# Design review: a nanobody against a DUF1488 domain-containing protein from Rhodospirillales

Target, the DUF1488 domain-containing protein: MAQSVLFAVDYNQAPFCIVRAGDFRQAIKVASSFLAMPVAGSDEWRGPTPDEVAKLRARRPIDKERYAFAVMQTQFSAGGEVELSAIPLGRTA

Starting nanobody, numbered straight along the chain: QVQLVESGGGLVQPGGSLRLSCAASGFTFGPNPMGWYRQAPGKQRELVARFMSVGRTDYADSVKGRFTISGDNAKNTVYLQMNSLKPEDTAVYYCNAPRPSSDDIYPIDNYWGQGTQVTVSS

The two are predicted to dock like this:
Amino acid sequence: MAQSVLFAVDYNQAPFCIVRAGDFRQAIKVASSFLAMPVAGSDEWRGPTPDEVAKLRARRPIDKERYAFAVMQTQFSAGGEVELSAIPLGRTA
Amino acid sequence: QVQLVESGGGLVQPGGSLRLSCAASGFTFGPNPMGWYRQAPGKQRELVARFMSVGRTDYADSVKGRFTISGDNAKNTVYLQMNSLKPEDTAVYYCNAPRPSSDDIYPIDNYWGQGTQVTVSS
């Protein structure tokens, strides 16, 4: 059965996010949709360049990452009816 | 429709504290970057603090050590904790987030809130 599972995605060798996807390639596509970069000297954002997307690496999440996602999923959805597609790593309080 | 709604502004004495909130509706923040900007009368809007998609949180030099940006993904909300407030911090504070997109490097649309007034005065 083809199912979505959790992937951790790093950017430039540092944890970026956890995403739900069907495979590693799809995990990269999902993570790239959240890459926005500041424009120097501006209050504008831009999308990632191909070189920046190439810095994304999908991997299996470690246990503490799986746990963080599970906790967030429970808190985000009352009764589990809404499924989270992604959470950030290294950004929450 | 996407909306960002700021709250938590007000009048406070110098040295005081305030916590601003930015609640999003119409999309889930998730790993998406977002930030706080401010504009004082007669001045250009300036960056205060922002979560970037990757890397460290970015703060304006004038607020480092006094302001802290944080998020609560479960509440789809981002916060700005402002301590040791000074009269120079008086401004309208705006929440800002880029539109989630996988398009190329073109400029992408930004969502802005309506702003919340912070006044630091004796």
């Amino acid at each position: 059965m083809a199912q979505s599972v959790l992937f951790a995605v790093d950017y430039n060798q540092a944890p970026f996010c956890i995403v739900r996807a069907g495979d590693f390639r799809q995990a990269i596509k999902v993570a790239s949709s959240f890459l926005a970069m500041p424009v120097a000297g501006s209050d504008e954002w831009r999308g990632p360049t191909p070189d920046e997307v190439a810095k994304l690496r999908a991997r299996r999440p470690i246990d503490k990452e799986r746990y963080a996602f599970a906790v967030m999923q429970t808190q985000f959805s009352a009764g589990g009816e809404v499924e989270l597609s992604a959470i950030p790593l290294g950004r929450t309080a | 429709q996407v909306q960002l709604v700021e709250s938590g502004g007000g009048l406070v004495q110098p040295g005081g504290s305030l916590r601003l909130s930015c609640a999003a509706s119409g999309f889930t923040f998730g790993p998406n970057p977002m930030g706080w900007y401010r504009q004082a009368p007669g001045k250009q809007r300036e960056l205060v603090a922002r979560f970037m998609s990757v890397g460290r949180t970015d703060y304006a030099d004038s607020v480092k050590g006094r302001f802290t940006i944080s998020g609560d993904n479960a509440k789809n909300t981002v916060y700005l904790q402002m301590n040791s407030l000074k009269p120079e911090d008086t401004a309208v504070y705006y929440c800002n987030a880029p539109r989630p997109s996988s398009d190329d490097i073109y400029p992408i649309d930004n969502y802005w809130g309506q702003g919340t007034q912070v006044t630091v005065s004796s």

Every structure and every effect on binding described here is computed by a model; none has been measured at the bench.

1. If you make S53I and V54G in this binder, predicted binding to the target goes down. The best design so far is still the starting one. Both residues sit in CDR2. Before the change, S53 packs against target F16 and L35 and its side chain H-bonds to the backbone of F34 and A36, while V54 packs against target Y11 and F16. The model finds no reliable placement for the mutant, so its new contacts are unknown. One likely factor is that glycine has no side chain with which to cover Y11 and F16, but the two changes are not separated.

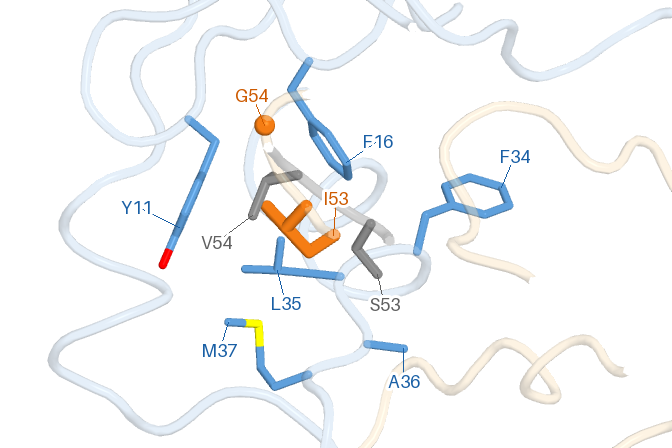
S53I and V54G in CDR2, with the old side chains in gray, the new ones in orange and target residues Y11, F16, F34, L35, A36 and M37 in blue. The close-ups each come from a single predicted structure, whose polar contacts are dashed; the text goes by what most predictions agree on, which may be fewer bonds.

2. The S101D, I105L variant of the binder is predicted to engage the target less strongly than the best design so far, which stays unchanged. Both positions are in CDR3. In the starting design, S101 pairs backbone to backbone with target S33, and I105 packs on target T49. The mutant's pose is too uncertain to read. Isoleucine and leucine are close in size and equally greasy, so the aspartate, which brings a negative charge, is perhaps the more disruptive change; the pair alone cannot settle it.

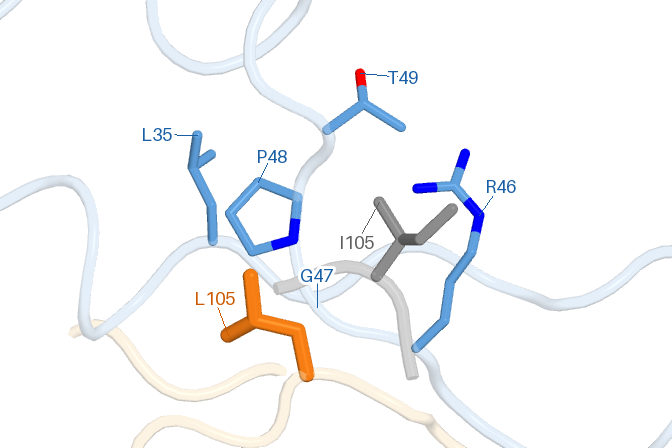
I105L laid onto the earlier design's pose, near target residues L35, R46, G47, P48 and T49.

3. Under D104P and N110Y, the predicted affinity of this binder moves downward, and the starting design is kept. These are CDR3 changes too. D104 only grazes target G47, whereas the side chain of N110 H-bonds to the backbone of target D43. No trustworthy pose comes back for the mutant. Tyrosine is much bulkier than asparagine, so it may not fit where N110 sat, but the proline at 104 could equally be at fault.

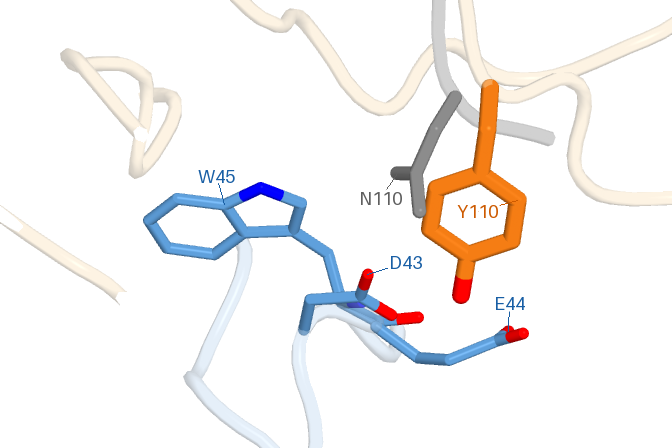
N110Y laid onto the earlier design's pose, near target residues D43, E44 and W45.

4. For the T28Y, S101N variant, the predicted strength of binding grows, and both changes are carried forward. T28, in CDR1, packs on target F76; Y28 keeps that contact and adds target L84. In CDR3, S101 gives up its backbone pairing with target S33, and N101 merely brushes that residue. I108 also loses its backbone H-bond with target W45. The gain therefore comes despite lost H-bonds, and the likeliest reason is the larger aromatic surface that tyrosine offers to F76 and L84. The share owed to S101N is unknown.

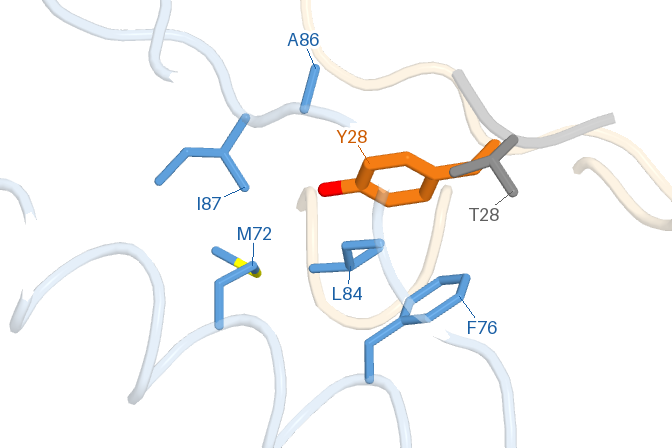
T28Y in CDR1, near target residues M72, F76, L84, A86 and I87.

5. In this binder, G30A with N96S is predicted to reduce binding, so the design carrying Y28 and N101 stays in place. G30, in CDR1, makes a backbone H-bond to target R91. N96, in CDR3, uses its side chain to H-bond target W45. The model does not commit to a pose for the mutant. Serine is shorter than asparagine and may fail to reach W45, though the added methyl group at 30 could also matter.

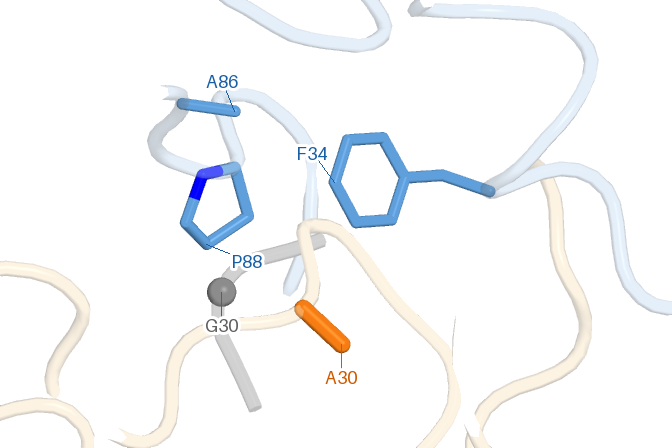
G30A in CDR1, near target residues F34, A86 and P88.

6. Relative to the best design so far, Y28S with P33Y probably binds much worse, and neither change is kept. Both are in CDR1. Y28 packs on target F76 and L84, and P33 packs on target A36 and W45. The mutant has no dependable pose. Small, polar serine cannot replace the aromatic face of Y28, which fits the gain seen when tyrosine arrived. P33Y swaps a compact residue for a bulky one at the same time, so the large drop cannot be pinned on either.

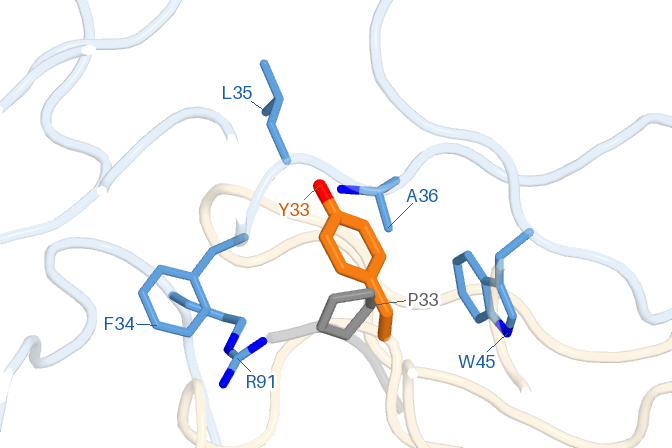
P33Y laid onto the earlier design's pose, near target residues F34, L35, A36, W45 and R91.

7. If you make D103E and Y106T in this binder, predicted binding to the target goes up, and this mutant becomes the best design so far. Both positions are in CDR3. Residue 103 has no steady target contact either before or after. Y106 packs on target T49, while T106 only skims R46 and G47. On these contacts alone you would not expect a gain, and they do not explain it.

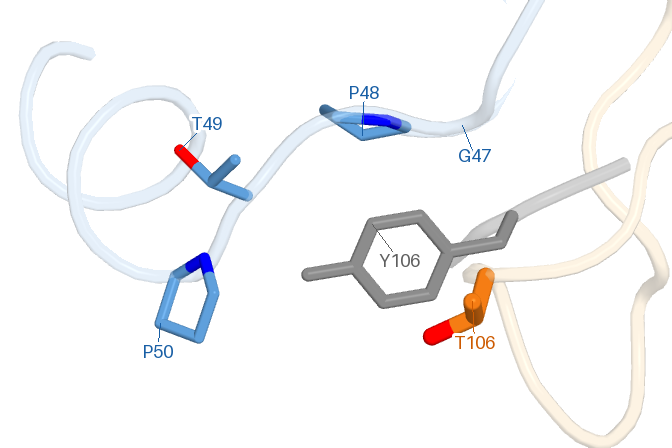
Y106T in CDR3, near target residues G47, P48, T49 and P50.

8. The Y28P, S53Y variant of the binder is predicted to engage the target far less strongly than the best design so far, which is retained. By now Y28 in CDR1 packs on target F76, L84, A86 and I87. S53 in CDR2 packs on F16, and its side chain H-bonds to the backbone of F34. The mutant's placement is unresolved. Proline has no aromatic ring to spread over the greasy patch that Y28 covers, which may account for part of the loss. The much larger side chain at 53 may account for the rest.

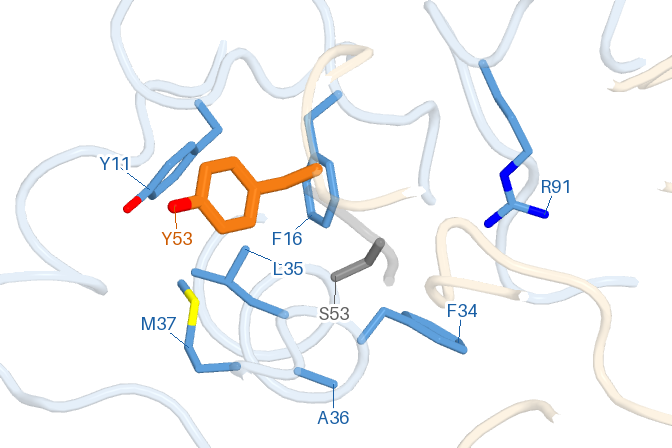
S53Y in CDR2, near target residues Y11, F16, F34, L35, A36, M37 and R91.

9. Under R50Q and P100F, the predicted affinity of this binder moves sharply downward, and both changes are dropped. In CDR2, R50 packs on target P38 and W45 and its side chain H-bonds to the backbone of S42 and E44; Q50 keeps only P38. In CDR3, P100 packs on target S33, A36 and P48, while F100 holds S33 and A36, gives up P48 and picks up W45, R46 and G47. Since the phenylalanine actually gains neighbors, the shorter, uncharged glutamine is the likelier weak point, though this pair does not prove it.

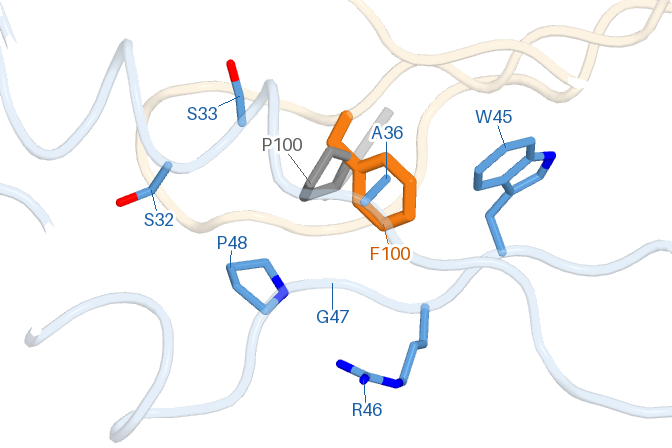
P100F in CDR3, near target residues S32, S33, A36, W45, R46, G47 and P48.

10. For the V54I, I105L variant, the predicted strength of binding grows, and both changes are carried forward. In CDR2, I54 still packs on target Y11, F16 and M37, though it loses L35. In CDR3, L105 keeps target P48 and adds S32. Nearby, F51 reaches T92, the T57 side chain H-bonds to R91 and the G71 backbone pairs with A93, while S53 loses its contacts with F16 and F34. Isoleucine's slightly larger greasy side chain may suit the pocket better, but the credit is shared. I105L appeared earlier in a losing pair, so its effect may depend on its partner or on the surrounding design.

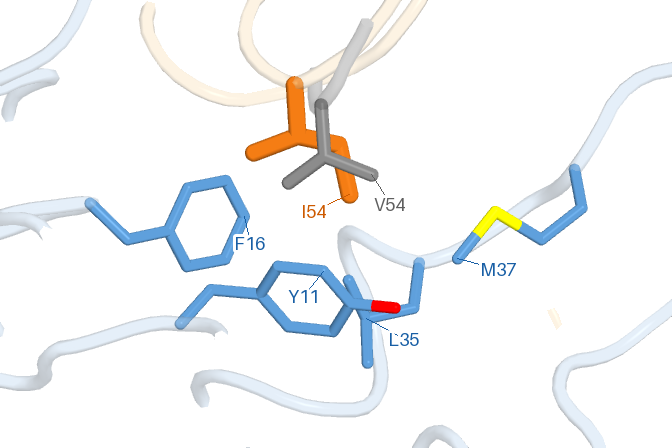
V54I in CDR2, near target residues Y11, F16, L35 and M37.

11. In this binder, G30T with R50L is predicted to reduce binding severely, so the previous design stands. G30 now only grazes target P88. R50 still packs on P38 and W45, with side-chain H-bonds to the backbone of S42 and E44. The model gives no firm pose for the mutant. Leucine can pack but cannot form H-bonds through its side chain, a probable cost here, with the threonine at 30 as a second suspect.

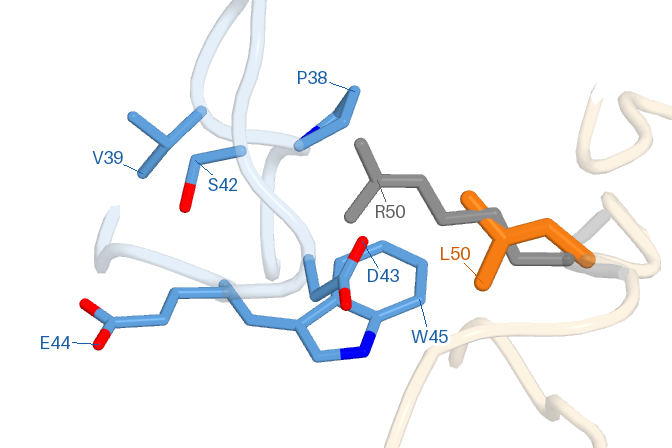
R50L laid onto the earlier design's pose, near target residues P38, V39, S42, D43, E44 and W45.

12. Relative to the best design so far, R50F with I54V probably binds much worse, and the best design does not change. R50 has the same contacts as before, and I54 packs on target Y11, F16 and M37. The mutant's pose cannot be trusted. Valine already served at 54 in earlier best designs, so suspicion falls mainly on the loss of arginine's charge and H-bonds at 50.

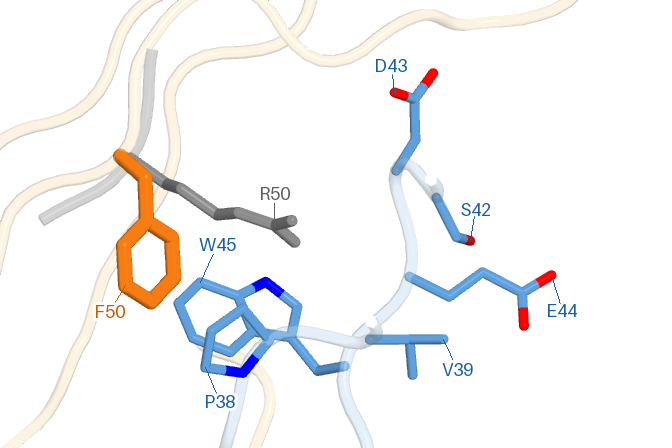
R50F laid onto the earlier design's pose, near target residues P38, V39, S42, D43, E44 and W45.

13. If you make R56Q and R99V in this binder, predicted binding to the target goes down, and neither change is kept. In CDR2, R56 lightly touches target R91, and Q56 has no steady contact. In CDR3, the R99 side chain H-bonds to target S33; V99 cannot do so and only brushes it, which is the likeliest cost. S53 regains its contacts with F16 and F34, but F51 loses T92 and T57 loses its H-bond to R91.

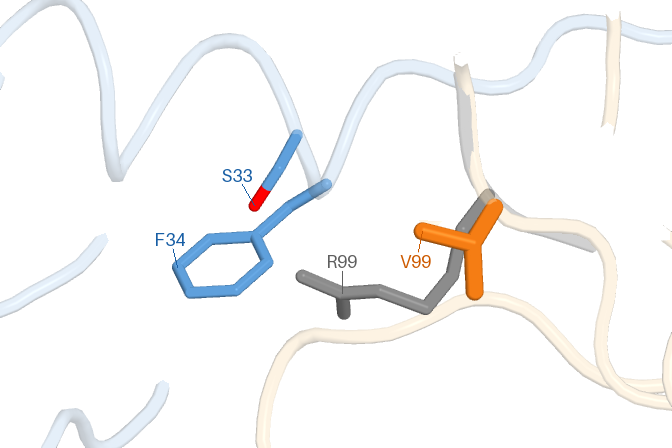
R99V in CDR3, near target residues S33 and F34.

14. The R50F, S53F variant of the binder is predicted to engage the target far less strongly than the best design so far, which remains in place. Here the whole binder settles in a different pose. F50 leaves P38, W45, S42 and E44 and packs instead on target F76, V82 and L84. F53 barely meets F34, where S53 had lightly touched F16 and R91. A greasy aromatic at 50 may simply prefer another greasy patch, although S53F could contribute to the shift.

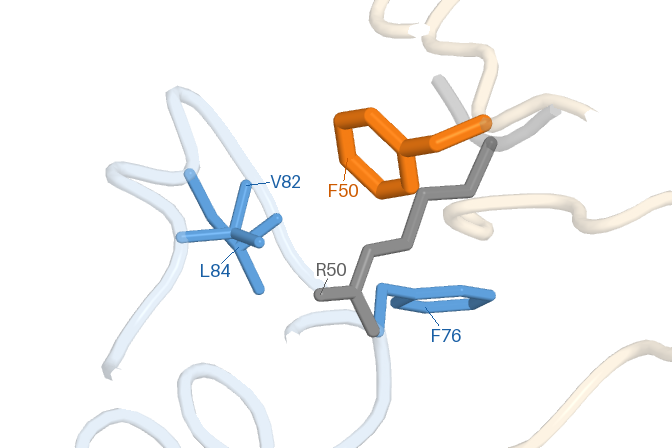
R50F, with the old binder laid onto the new pose, near target residues F76, V82 and L84.

15. Under I54A and I108F, the predicted affinity of this binder moves sharply downward, and both changes are discarded. In CDR2, I54 packs on target Y11, F16 and M37, but A54 keeps only Y11. In CDR3, F108 holds the same neighbors as I108, namely A36, W45, R46 and G47, and adds a backbone H-bond with W45. The pose also shifts, and Y28 loses A86 and I87. Alanine is probably too small to fill the space at 54, though I108F may help cause the shift.

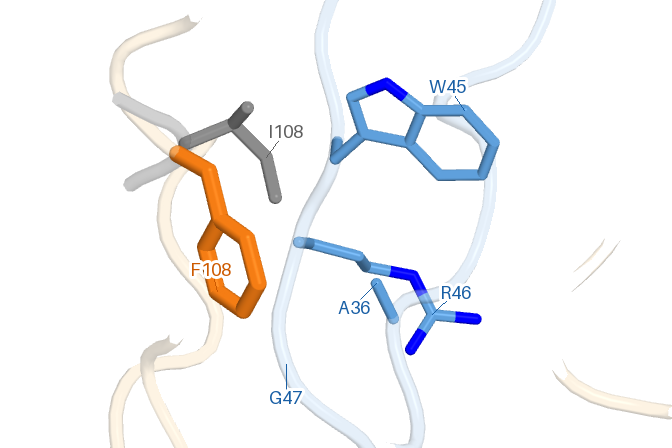
I108F, with the old binder laid onto the new pose, near target residues A36, W45, R46 and G47.

16. For the M34Q, P100N variant, the predicted strength of binding shrinks dramatically, and the best design keeps its methionine and proline. In CDR1, M34 only grazes target W45, and Q34 only grazes R91. In CDR3, P100 packs on S33, A36 and P48; N100 trades this for side-chain H-bonds to the backbone of S32 and L35. Y28 again loses A86 and I87. Polar asparagine may be a poor substitute for proline's greasy packing, but the pair leaves M34Q in doubt.

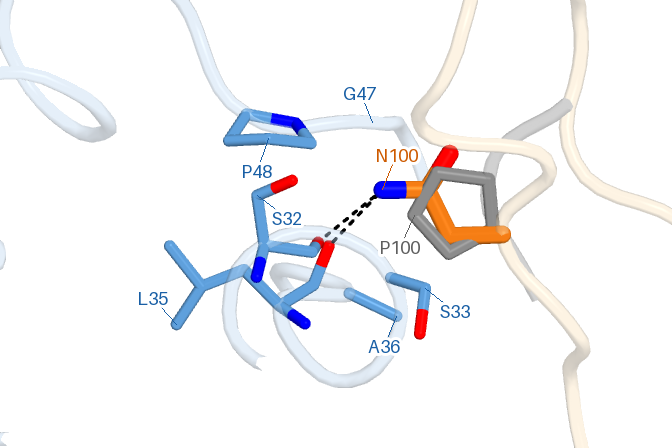
P100N in CDR3, near target residues S32, S33, L35, A36, G47 and P48.

The best design overall is the one carrying T28Y, S101N, D103E, Y106T, V54I and I105L, and it is predicted to bind far better than the starting nanobody.

Final nanobody: QVQLVESGGGLVQPGGSLRLSCAASGFYFGPNPMGWYRQAPGKQRELVARFMSIGRTDYADSVKGRFTISGDNAKNTVYLQMNSLKPEDTAVYYCNAPRPNSEDLTPIDNYWGQGTQVTVSS

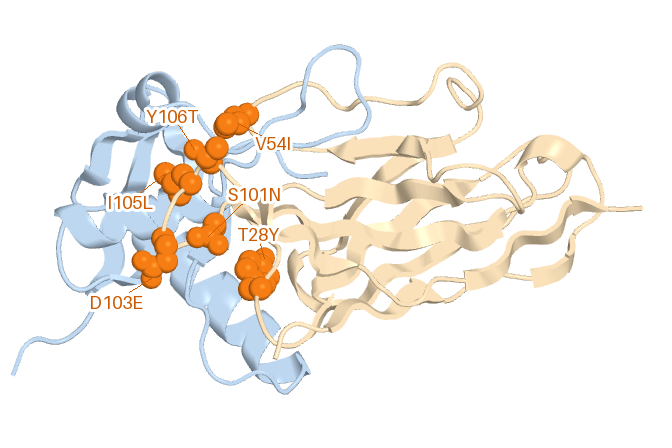
The whole final complex, with the target in pale blue, the binder in pale orange and the side chains that differ from the start as orange spheres.

What this target wants from a binder, as far as the predictions go, is a greasy surface with a few well-placed polar anchors. Position 28 favors a tyrosine laid over target F76, L84, A86 and I87; serine and proline there both came with large losses. Position 54 favors a branched greasy side chain against Y11, F16 and M37, with isoleucine or valine usable and glycine or alanine apparently too small.

Position 50 looks like the firmest anchor. Arginine packs on P38 and W45 and H-bonds to the backbone of S42 and E44, and glutamine, leucine and phenylalanine all appear in much weaker mutants. Each had a partner change, so the case is strong but not isolated. In CDR3, the predictions favor keeping the polar side chains of N96 and R99, which reach W45 and S33, and the compact proline at 100. Leucine at 105 is acceptable in the final design.

Avoid adding bulk at 53, where isoleucine, tyrosine and phenylalanine all sit in losing pairs, and leave G30 and P33 alone unless you test them singly. The gain that came with D103E and Y106T remains unexplained. Testing the paired changes one at a time would show which of these lessons hold.